Editing an antibody Fv against a PadR family transcriptional regulator

The target was a PadR family transcriptional regulator: MAIHDGDLELLLLTLLEGTERYGLDLAKELRGMTGGDVDLNAGTLYPALHRMEKRGWLTSDARPSPRGGHAMRYYRLSDEGGQALNAKRDAYRKWHTGLTERWGNR

The starting Fv, with heavy (HC) and light (LC) chains each numbered sequentially: VH: QVQLVQSGAEVKKPGASVKVSCKASGYTFTRYYMHWVRQAPGQRPEWMGWIDPKSGETKYSQKFQDRVNLTRDTSASTVFMELINLRFEDTAIYYCIRNPHGAPWGQGTLVTVSS VL: EIVLTQSPLSLPVTLGQPASISCRSSQDLLDSDQSNALNWFQQRPGQSPRRLIYKADIRDSGVPDRFSGSGSGTDFTLRISRVEAEDIGVYYCMQDLKFPLTFGQGTRLEIK

The predicted pose of the binder on its target:
Amino acid sequence: MAIHDGDLELLLLTLLEGTERYGLDLAKELRGMTGGDVDLNAGTLYPALHRMEKRGWLTSDARPSPRGGHAMRYYRLSDEGGQALNAKRDAYRKWHTGLTERWGNR
Amino acid sequence: QVQLVQSGAEVKKPGASVKVSCKASGYTFTRYYMHWVRQAPGQRPEWMGWIDPKSGETKYSQKFQDRVNLTRDTSASTVFMELINLRFEDTAIYYCIRNPHGAPWGQGTLVTVSS
Amino acid sequence: EIVLTQSPLSLPVTLGQPASISCRSSQDLLDSDQSNALNWFQQRPGQSPRRLIYKADIRDSGVPDRFSGSGSGTDFTLRISRVEAEDIGVYYCMQDLKFPLTFGQGTRLEIK
């Protein structure tokens, strides 16, 4: 299923609200949250995360791996990301209300 | 405004130990890892280790692992770095750094080892 | 551990002119997320270091847009498009691909 960048951004911001997650966990959570409809590979997920970081909505940092080797990178919302989430969530709720009212009147 | 305020400068003799504190304010202390880095005069910064303030878990650079101990007091929002068996080459400014991203670093604590 | 080598170590510049600083890594810094684990720090005289750039090309919040980072793999560049007096200090690259985190030697930027 193709997903627009704005919808993916809302999903990722939502998954990071009040928590932090590793990239692989984000892919897993997206799949679970959408019932399998959003099943992203690394080639789609990480560029979206990178763009959101450049926009200032996310931060990421390396943590030592318990096994050694490559650091594990986790993501969290910035303050600006929290504000973006609130704005996007409010817009989505307005859309949902408008659509469901018309569908209920059919 | 996020702040990391470190304890004051220390002068120590070789073989002694030092314990530097780093008090955090302006954010939820347990949500961010704390790193420690030192910088000898005219030298590049050198990573010493990190602590997860929530769990107390630590990881140390191999160079320091036998001599450094990181602890925290969550009720005081404070991390401590202890370095034992001090040598002349341990003379440096010691910094605490909130993870993620590099703002802010603490103001630094000069530790001078001299006889 | 990963060694970072900066050049030049001393960089005199004229105000308003561009400056470029190079960092070479002993190992490829490409991470599993297809980003480069290379960061740039600024240390003004008498101050703590401040991160300017992470993942090779992402500017930290509040960093002026005259600072930019580029490069991949083992070769990276920090560029200042127009040097200002407040840019005086020492610049370090740092890798966070593997622990221990390691820094370059530093490049001292001075005004001619």
């Amino acid at each position: 299923m193709a997903i627009h960048d704005g919808d993916l951004e809302l999903l990722l911001l939502t998954l990071l609200e009040g928590t932090e997650r590793y990239g692989l966990d984000l892919a897993k959570e997206l799949r679970g949250m959408t019932g399998g409809d959003v099943d992203l590979n690394a080639g789609t997920l990480y560029p979206a995360l990178h763009r959101m970081e450049k926009r200032g909505w996310l931060t990421s940092d390396a943590r030592p791996s318990p096994r050694g080797g490559h650091a594990m990178r986790y993501y969290r919302l910035s303050d600006e990301g929290g504000q973006a989430l609130n704005a996007k969530r409010d817009a989505y709720r307005k859309w949902h209300t408008g659509l469901t009212e018309r569908w209920g009147n059919r | 405004q996020v702040q990391l305020v470190q304890s004051g400068a220390e002068v120590k003799k070789p073989g002694a130990s030092v314990k530097v504190s780093c008090k955090a304010s302006g954010y939820t202390f347990t949500r961010y890892y704390m790193h420690w880095v030192r910088q000898a005069p005219g030298q590049r910064p050198e990573w010493m280790g990190w602590i997860d303030p929530k769990s107390g878990e630590t990881k140390y650079s191999q160079k320091f692992q036998d001599r450094v101990n990181l602890t925290r007091d969550t009720s005081a929002s404070t991390v401590f770095m202890e370095l034992i068996n001090l040598r002349f080459e341990d003379t440096a400014i010691y910094y605490c750094i909130r993870n993620p991203h590099g703002a802010p670093w603490g103001q630094g604590t000069l530790v001078t080892v001299s006889s | 551990e990963i060694v970072l080598t900066q050049s030049p170590l001393s960089l005199p510049v004229t105000l308003g002119q561009p400056a470029s600083i190079s960092c070479r890594s002993s190992q490829d810094l490409l991470d599993s997320d297809q980003s480069n684990a290379l960061n740039w720090f600024q240390q003004r005289p008498g101050q703590s270091p401040r991160r300017l750039i992470y993942k090779a090309d992402i500017r930290d919040s509040g960093v002026p847009d005259r600072f930019s980072g580029s490069g991949s793999g083992t070769d990276f560049t920090l560029r200042i498009s127009r040097v200002e007096a407040e840019d005086i200090g020492v610049y370090y690259c740092m890798q966070d691909l593997k622990f221990p985190l390691t820094f370059g030697q530093g490049t001292r930027l001075e005004i001619k």

All structures and binding effects were computational predictions, not measurements.

1. HC His101Pro + LC Asn36Tyr was predicted to be deleterious. Neither original residue had a steady contact with the target, and the candidate could not be placed reliably, so the contacts offered no explanation.

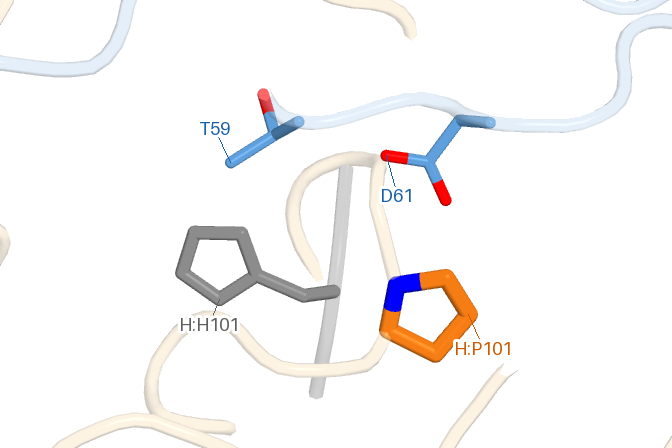
HC His101Pro overlaid on the incumbent's pose near target Thr59 and Asp61, with the old side chain gray, the new one orange and target residues blue. Dashes in these pictures mark polar contacts in a single prediction; some don't hold up in repeat predictions, and the text doesn't count them.

2. HC Arg31Trp + HC Tyr33Glu + LC Ile58Thr was inferior by the score, and its binding mode was uncertain. In the incumbent, HC Arg31 made a backbone hydrogen bond to target Arg76, HC Tyr33 lay against and hydrogen-bonded to target Arg63, and LC Ile58 covered target His50, Glu53 and Lys54. The smaller Glu and Thr may have sacrificed packing.

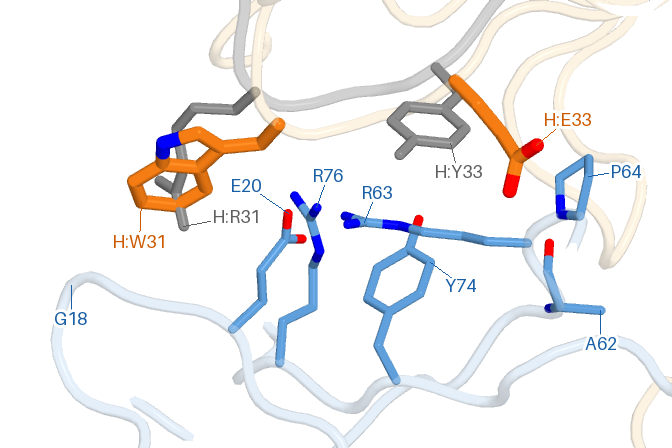
HC Arg31Trp + HC Tyr33Glu overlaid on the incumbent's pose near target Glu20, Arg63 and Arg76.

3. HC Trp50Tyr + HC Pro100Trp + LC Phe99Tyr came out inferior to the incumbent. The original residues rested on target Pro64, Asp61 and the Ala62/Arg63/Pro64/Ala71 patch, respectively. Tryptophan may have been too bulky beside Asp61, but there was no dependable structure to check.

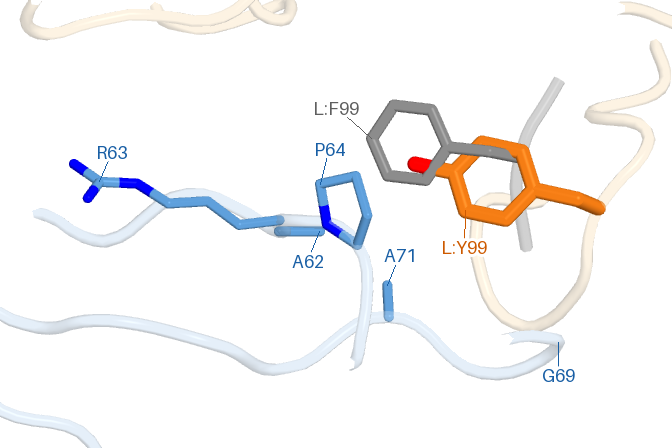
LC Phe99Tyr with target Ala62, Arg63, Pro64 and Ala71.

4. For LC Ala37Thr + LC Tyr54Arg + LC Leu97Pro, the predicted effect was deleterious. The first two positions had only grazed the target, whereas LC Leu97 touched target His70 and shared a backbone hydrogen bond with Ala71. Proline restricts the backbone and lacks an amide hydrogen, so it may have disturbed that pairing, though the new geometry was unresolved.

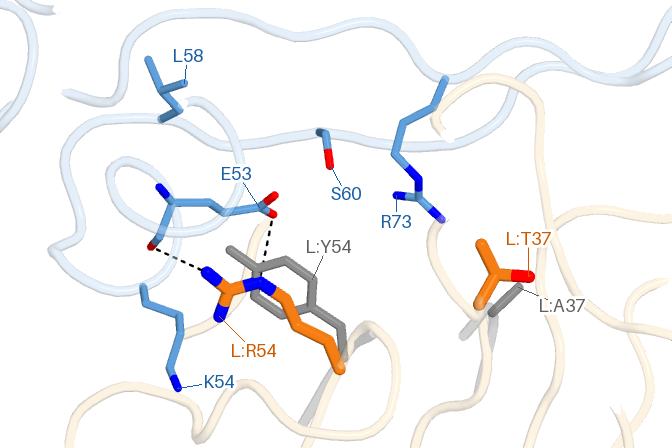
LC Tyr54Arg + LC Ala37Thr with target Glu53, Leu58, Ser60 and Arg73.

5. HC Arg31Pro + HC Tyr33Phe + LC Tyr54Trp scored as inferior and gave no trustworthy complex. Phenylalanine lacked the hydroxyl with which HC Tyr33 probably bonded to target Arg63, and proline could have upset the backbone bond to target Arg76.

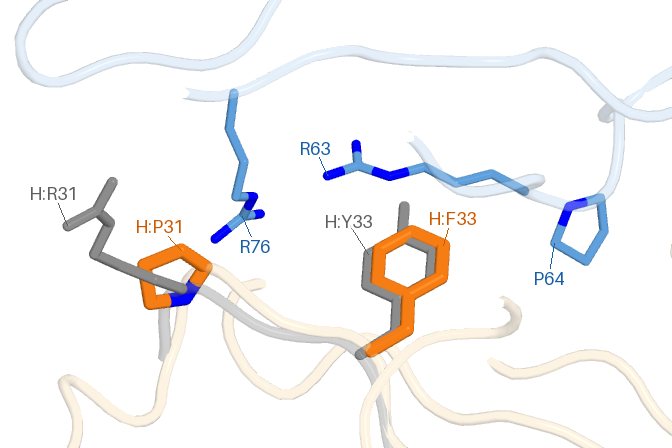
HC Tyr33Phe + HC Arg31Pro overlaid on the incumbent's pose near target Arg63, Pro64 and Arg76.

6. HC Tyr33Phe + LC Tyr54Asp + LC Leu97Tyr was predicted to be deleterious. It removed the same hydroxyl, introduced an acid near target Glu53 and enlarged the side chain beside target His70. With its placement uncertain, no single edit could be blamed.

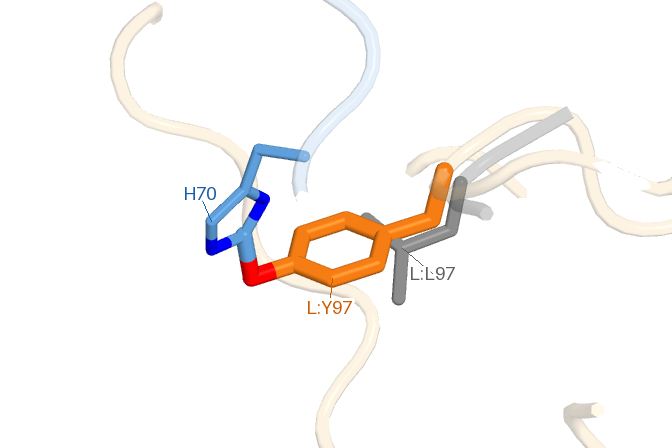
LC Leu97Tyr with target His70.

7. HC Tyr32Phe + LC Asp57Gly + LC Phe99Trp was inferior by the score, leaving the starting design as the incumbent. HC Tyr32 had leaned on target Arg76, while LC Asp57 skimmed target His50 and Lys54. A larger ring at LC 99 might have crowded target Ala62 through Pro64, but no convincing arrangement emerged.

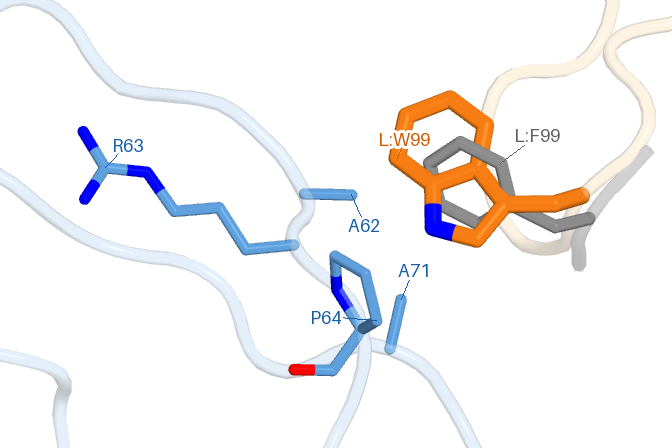
LC Phe99Trp with target Ala62, Arg63, Pro64 and Ala71.

8. HC Lys59Arg + HC Pro100Thr + LC Lys98Met was predicted to be strongly beneficial and became the incumbent. HC Arg59 kept lysine's contact with target Pro64, reached Pro66 and hydrogen-bonded to the Ser65 backbone, despite the nearby positive charge of Arg63. HC Thr100 stayed against target Asp61, and LC Met98 covered target Gly69 as well as His70. Elsewhere, target Arg63 gained packing from HC Trp50 and a salt bridge from HC Glu57, while LC Lys55 slipped off target Arg73. Broader coverage of the target loop plausibly helped, but no edit was isolated.

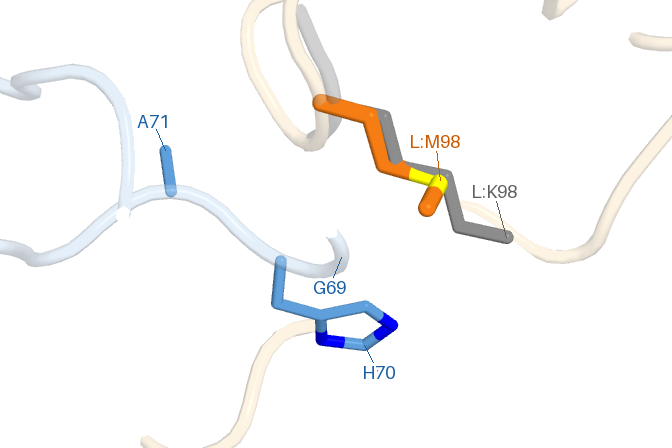
LC Lys98Met with target Gly69, His70 and Ala71.

9. LC Ile58Gln alone was inferior to the new incumbent. Isoleucine had sat against His50 and Lys54 on a target helix, whereas glutamine only brushed Lys54. LC Tyr54 and LC Lys55 also lost their packing on target Glu53. New HC bonds to target Leu77 and Asp79 did not compensate, suggesting that this helix face preferred a nonpolar partner.

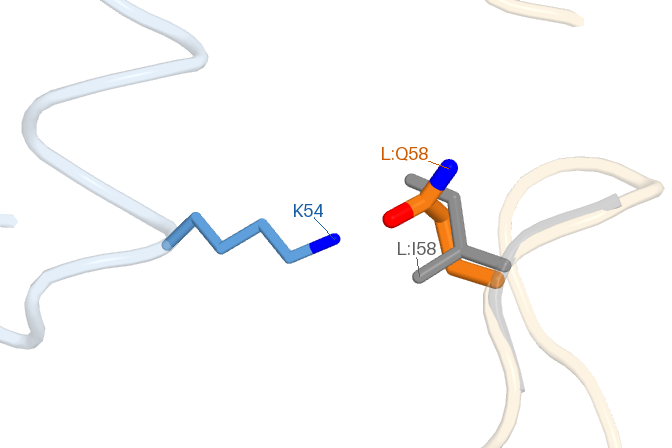
LC Ile58Gln near target Lys54, with the incumbent overlaid on the candidate's pose.

10. LC Met98His was predicted to be strongly deleterious. Histidine still touched target Gly69 and His70 and added a hydrogen bond to the His70 backbone, while LC Phe99 gained a backbone bond to Gly69. Only the packing of LC Lys55 against target Glu53 disappeared, so the contacts did not explain so large a drop.

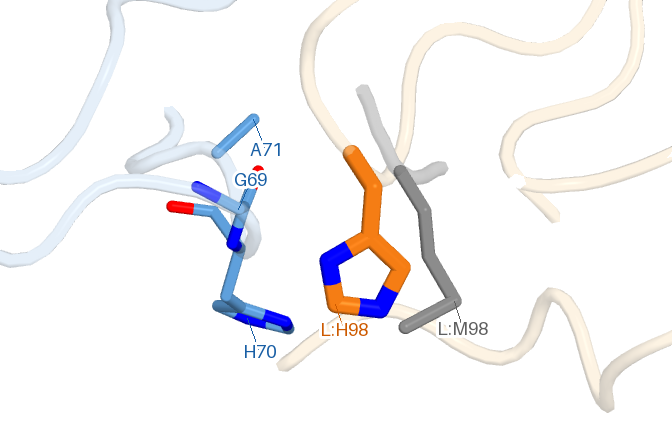
LC Met98His with target Gly69, His70 and Ala71.

11. HC His101Pro was superior by the score and was carried forward. Like histidine, proline hardly reached the target, but neighbouring HC Thr100 now settled against target Thr59 and Ser60. Target Arg63 gained a hydrogen bond from HC Tyr33 while losing its HC Trp50 and HC Glu57 contacts. Proline may have helped indirectly by shaping the binder loop. Its showing in candidate 1 could therefore have reflected LC Asn36Tyr or the different background, which included HC Pro100.

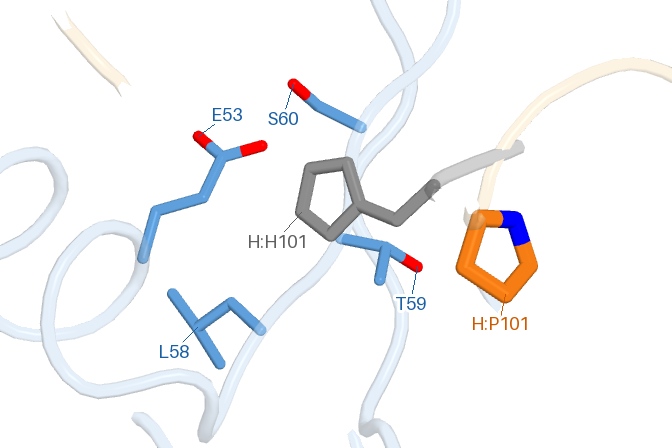
HC His101Pro with target Glu53, Leu58, Thr59 and Ser60.

12. HC Arg59Val + HC Thr100Ser was predicted to be beneficial, and both edits were kept. Valine preserved the contact with target Pro64, by then arginine's only one. Serine traded packing on target Thr59 and Ser60 for backbone and side-chain hydrogen bonds to Asp61, a natural partner for a small hydroxyl group. HC Trp50 and HC Glu57 re-engaged target Arg63, and LC Phe99 paired with the target Gly69 backbone. The two edits' shares could not be separated.

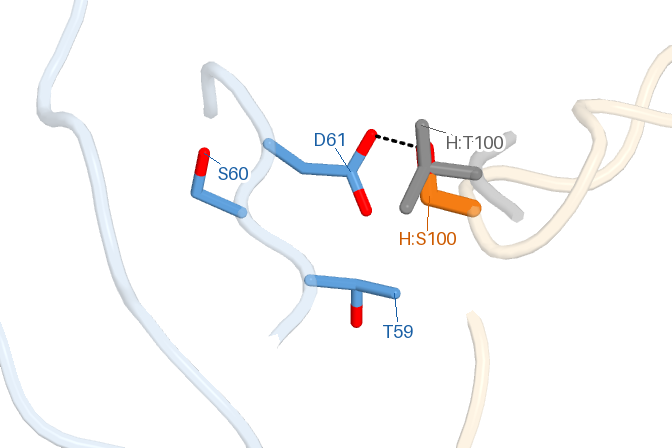
HC Thr100Ser with target Thr59, Ser60 and Asp61.

13. HC Tyr32Glu + LC Tyr54His + LC Asp57Tyr scored as inferior. HC Glu32 formed a salt bridge with target Arg76, but LC His54 kept only the hydrogen bond to target Glu53, without tyrosine's packing. Target His50 lost both its bond from LC Asp57 and its packing from LC Ile58, although it gained a backbone bond from LC Asp33. A looser fit on the helix may have outweighed the gains.

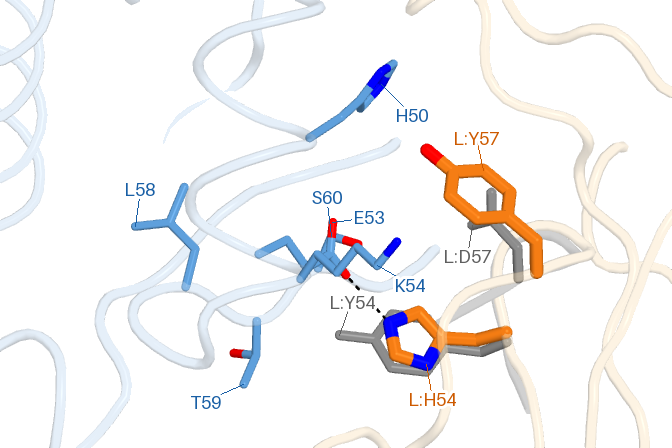
LC Tyr54His + LC Asp57Tyr with target His50, Glu53 and Lys54.

14. LC Leu97Ser + LC Met98Tyr was predicted to be neutral, so the incumbent stayed. Serine gave up leucine's contact with target His70 but retained the backbone bond to Ala71. Tyrosine covered target Gly69 and His70 as methionine had, and hydrogen-bonded to His70. That perhaps offset the lost packing and the loss of LC Lys55's bonds to target Ser60 and Tyr75.

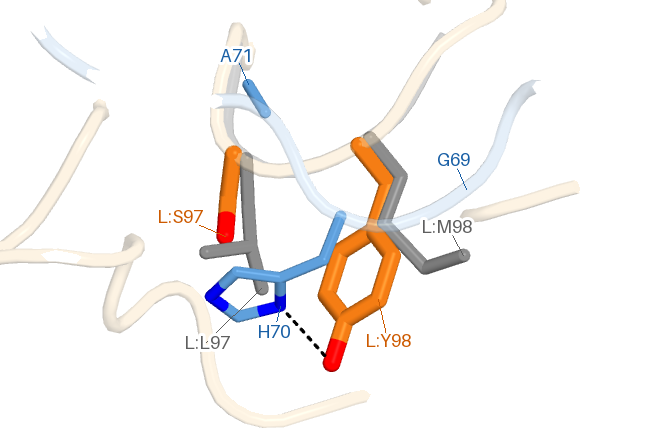
LC Met98Tyr + LC Leu97Ser with target Gly69, His70 and Ala71.

15. HC Ser100Asn + LC Leu97Phe had a deleterious predicted effect. Phenylalanine reproduced leucine's contacts, but asparagine lost both hydrogen bonds to target Asp61 and merely skirted Thr59 and Ser60. This seemed the likelier cause, although LC Phe99 also lost its bond to target Gly69.

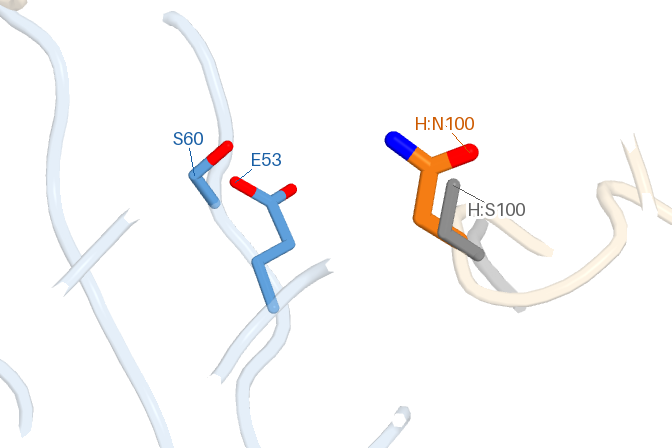
HC Ser100Asn near target Glu53 and Ser60, with the incumbent overlaid on the candidate's pose.

16. HC Tyr32Trp + HC Glu57Asn + LC Asp33Tyr was about level by the score and was not adopted. LC Asp33 had touched target Tyr46 and bonded to Tyr75; tyrosine instead spread over target Gly23, Leu24, Tyr46 and Arg73 and bonded to the Arg73 backbone. HC Trp32 made fuller contact with target Arg76. However, HC Glu57's salt bridge to target Arg63 and HC Ser100's bonds to target Asp61 vanished, apparently cancelling the gains.

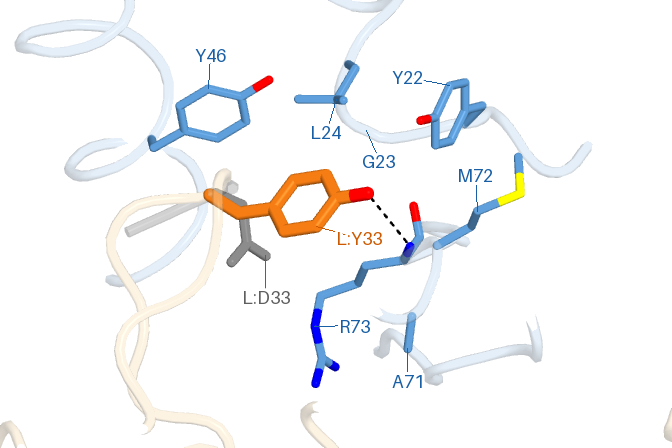
LC Asp33Tyr with target Gly23, Leu24, Tyr46, Arg73 and Tyr75.

17. HC Ser100Asn + LC Tyr54Val + LC Leu97Ile was inferior to the incumbent. Isoleucine maintained the contacts with target His70 and Ala71, but asparagine again forfeited the bonds to target Asp61, and valine no longer reached target Glu53. Either loss could have accounted for the result.

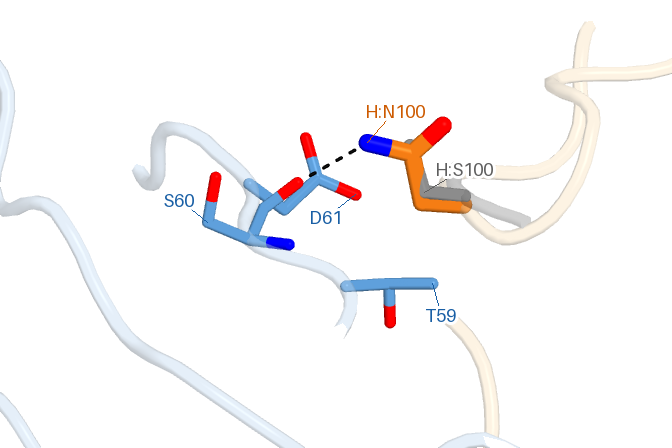
HC Ser100Asn with target Thr59, Ser60 and Asp61.

The best design was candidate 12, far superior to the start by the score and modelled with a confident interface. It carried HC Lys59Val + HC Pro100Ser + HC His101Pro + LC Lys98Met: VH: QVQLVQSGAEVKKPGASVKVSCKASGYTFTRYYMHWVRQAPGQRPEWMGWIDPKSGETVYSQKFQDRVNLTRDTSASTVFMELINLRFEDTAIYYCIRNSPGAPWGQGTLVTVSS VL: EIVLTQSPLSLPVTLGQPASISCRSSQDLLDSDQSNALNWFQQRPGQSPRRLIYKADIRDSGVPDRFSGSGSGTDFTLRISRVEAEDIGVYYCMQDLMFPLTFGQGTRLEIK

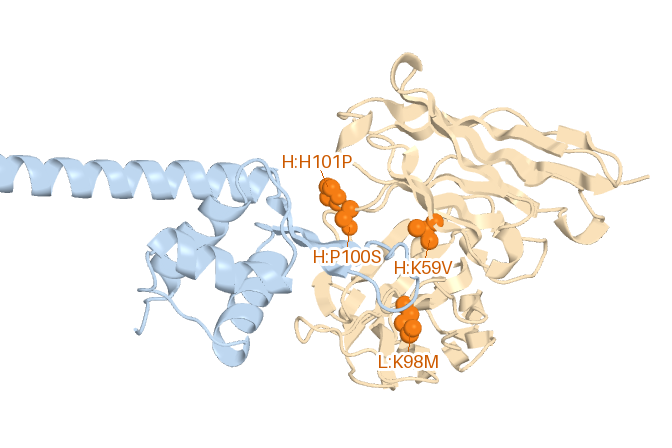
The final complex, with the target pale blue, the binder pale orange and side chains that differ from the start as orange spheres.

Overall, the predictions favored polar partners along the target's strands: HC Asn99 and a small hydroxyl at HC 100 for Asp61, followed by proline at HC 101; HC Tyr33 and HC Glu57 for Arg63; and acids at LC 31 and LC 96 for Arg73. On the target loop from Pro64 to Ala71, they favored nonpolar cover from HC Trp50, HC Val59, LC Met98 and LC Phe99, plus backbone pairing at LC 97. On the target helix, they favored LC Ile58 for packing, with LC Tyr54 and LC Lys55 engaging Glu53.

The clearest things to avoid were histidine at LC 98 and glutamine at LC 58, each tested alone. Asparagine at HC 100 and replacements of HC Tyr33, LC Tyr54 or LC Phe99 were also disfavored, though only tested alongside other edits. Extra hydrogen bonds or salt bridges did not reliably improve predicted binding when existing packing was lost.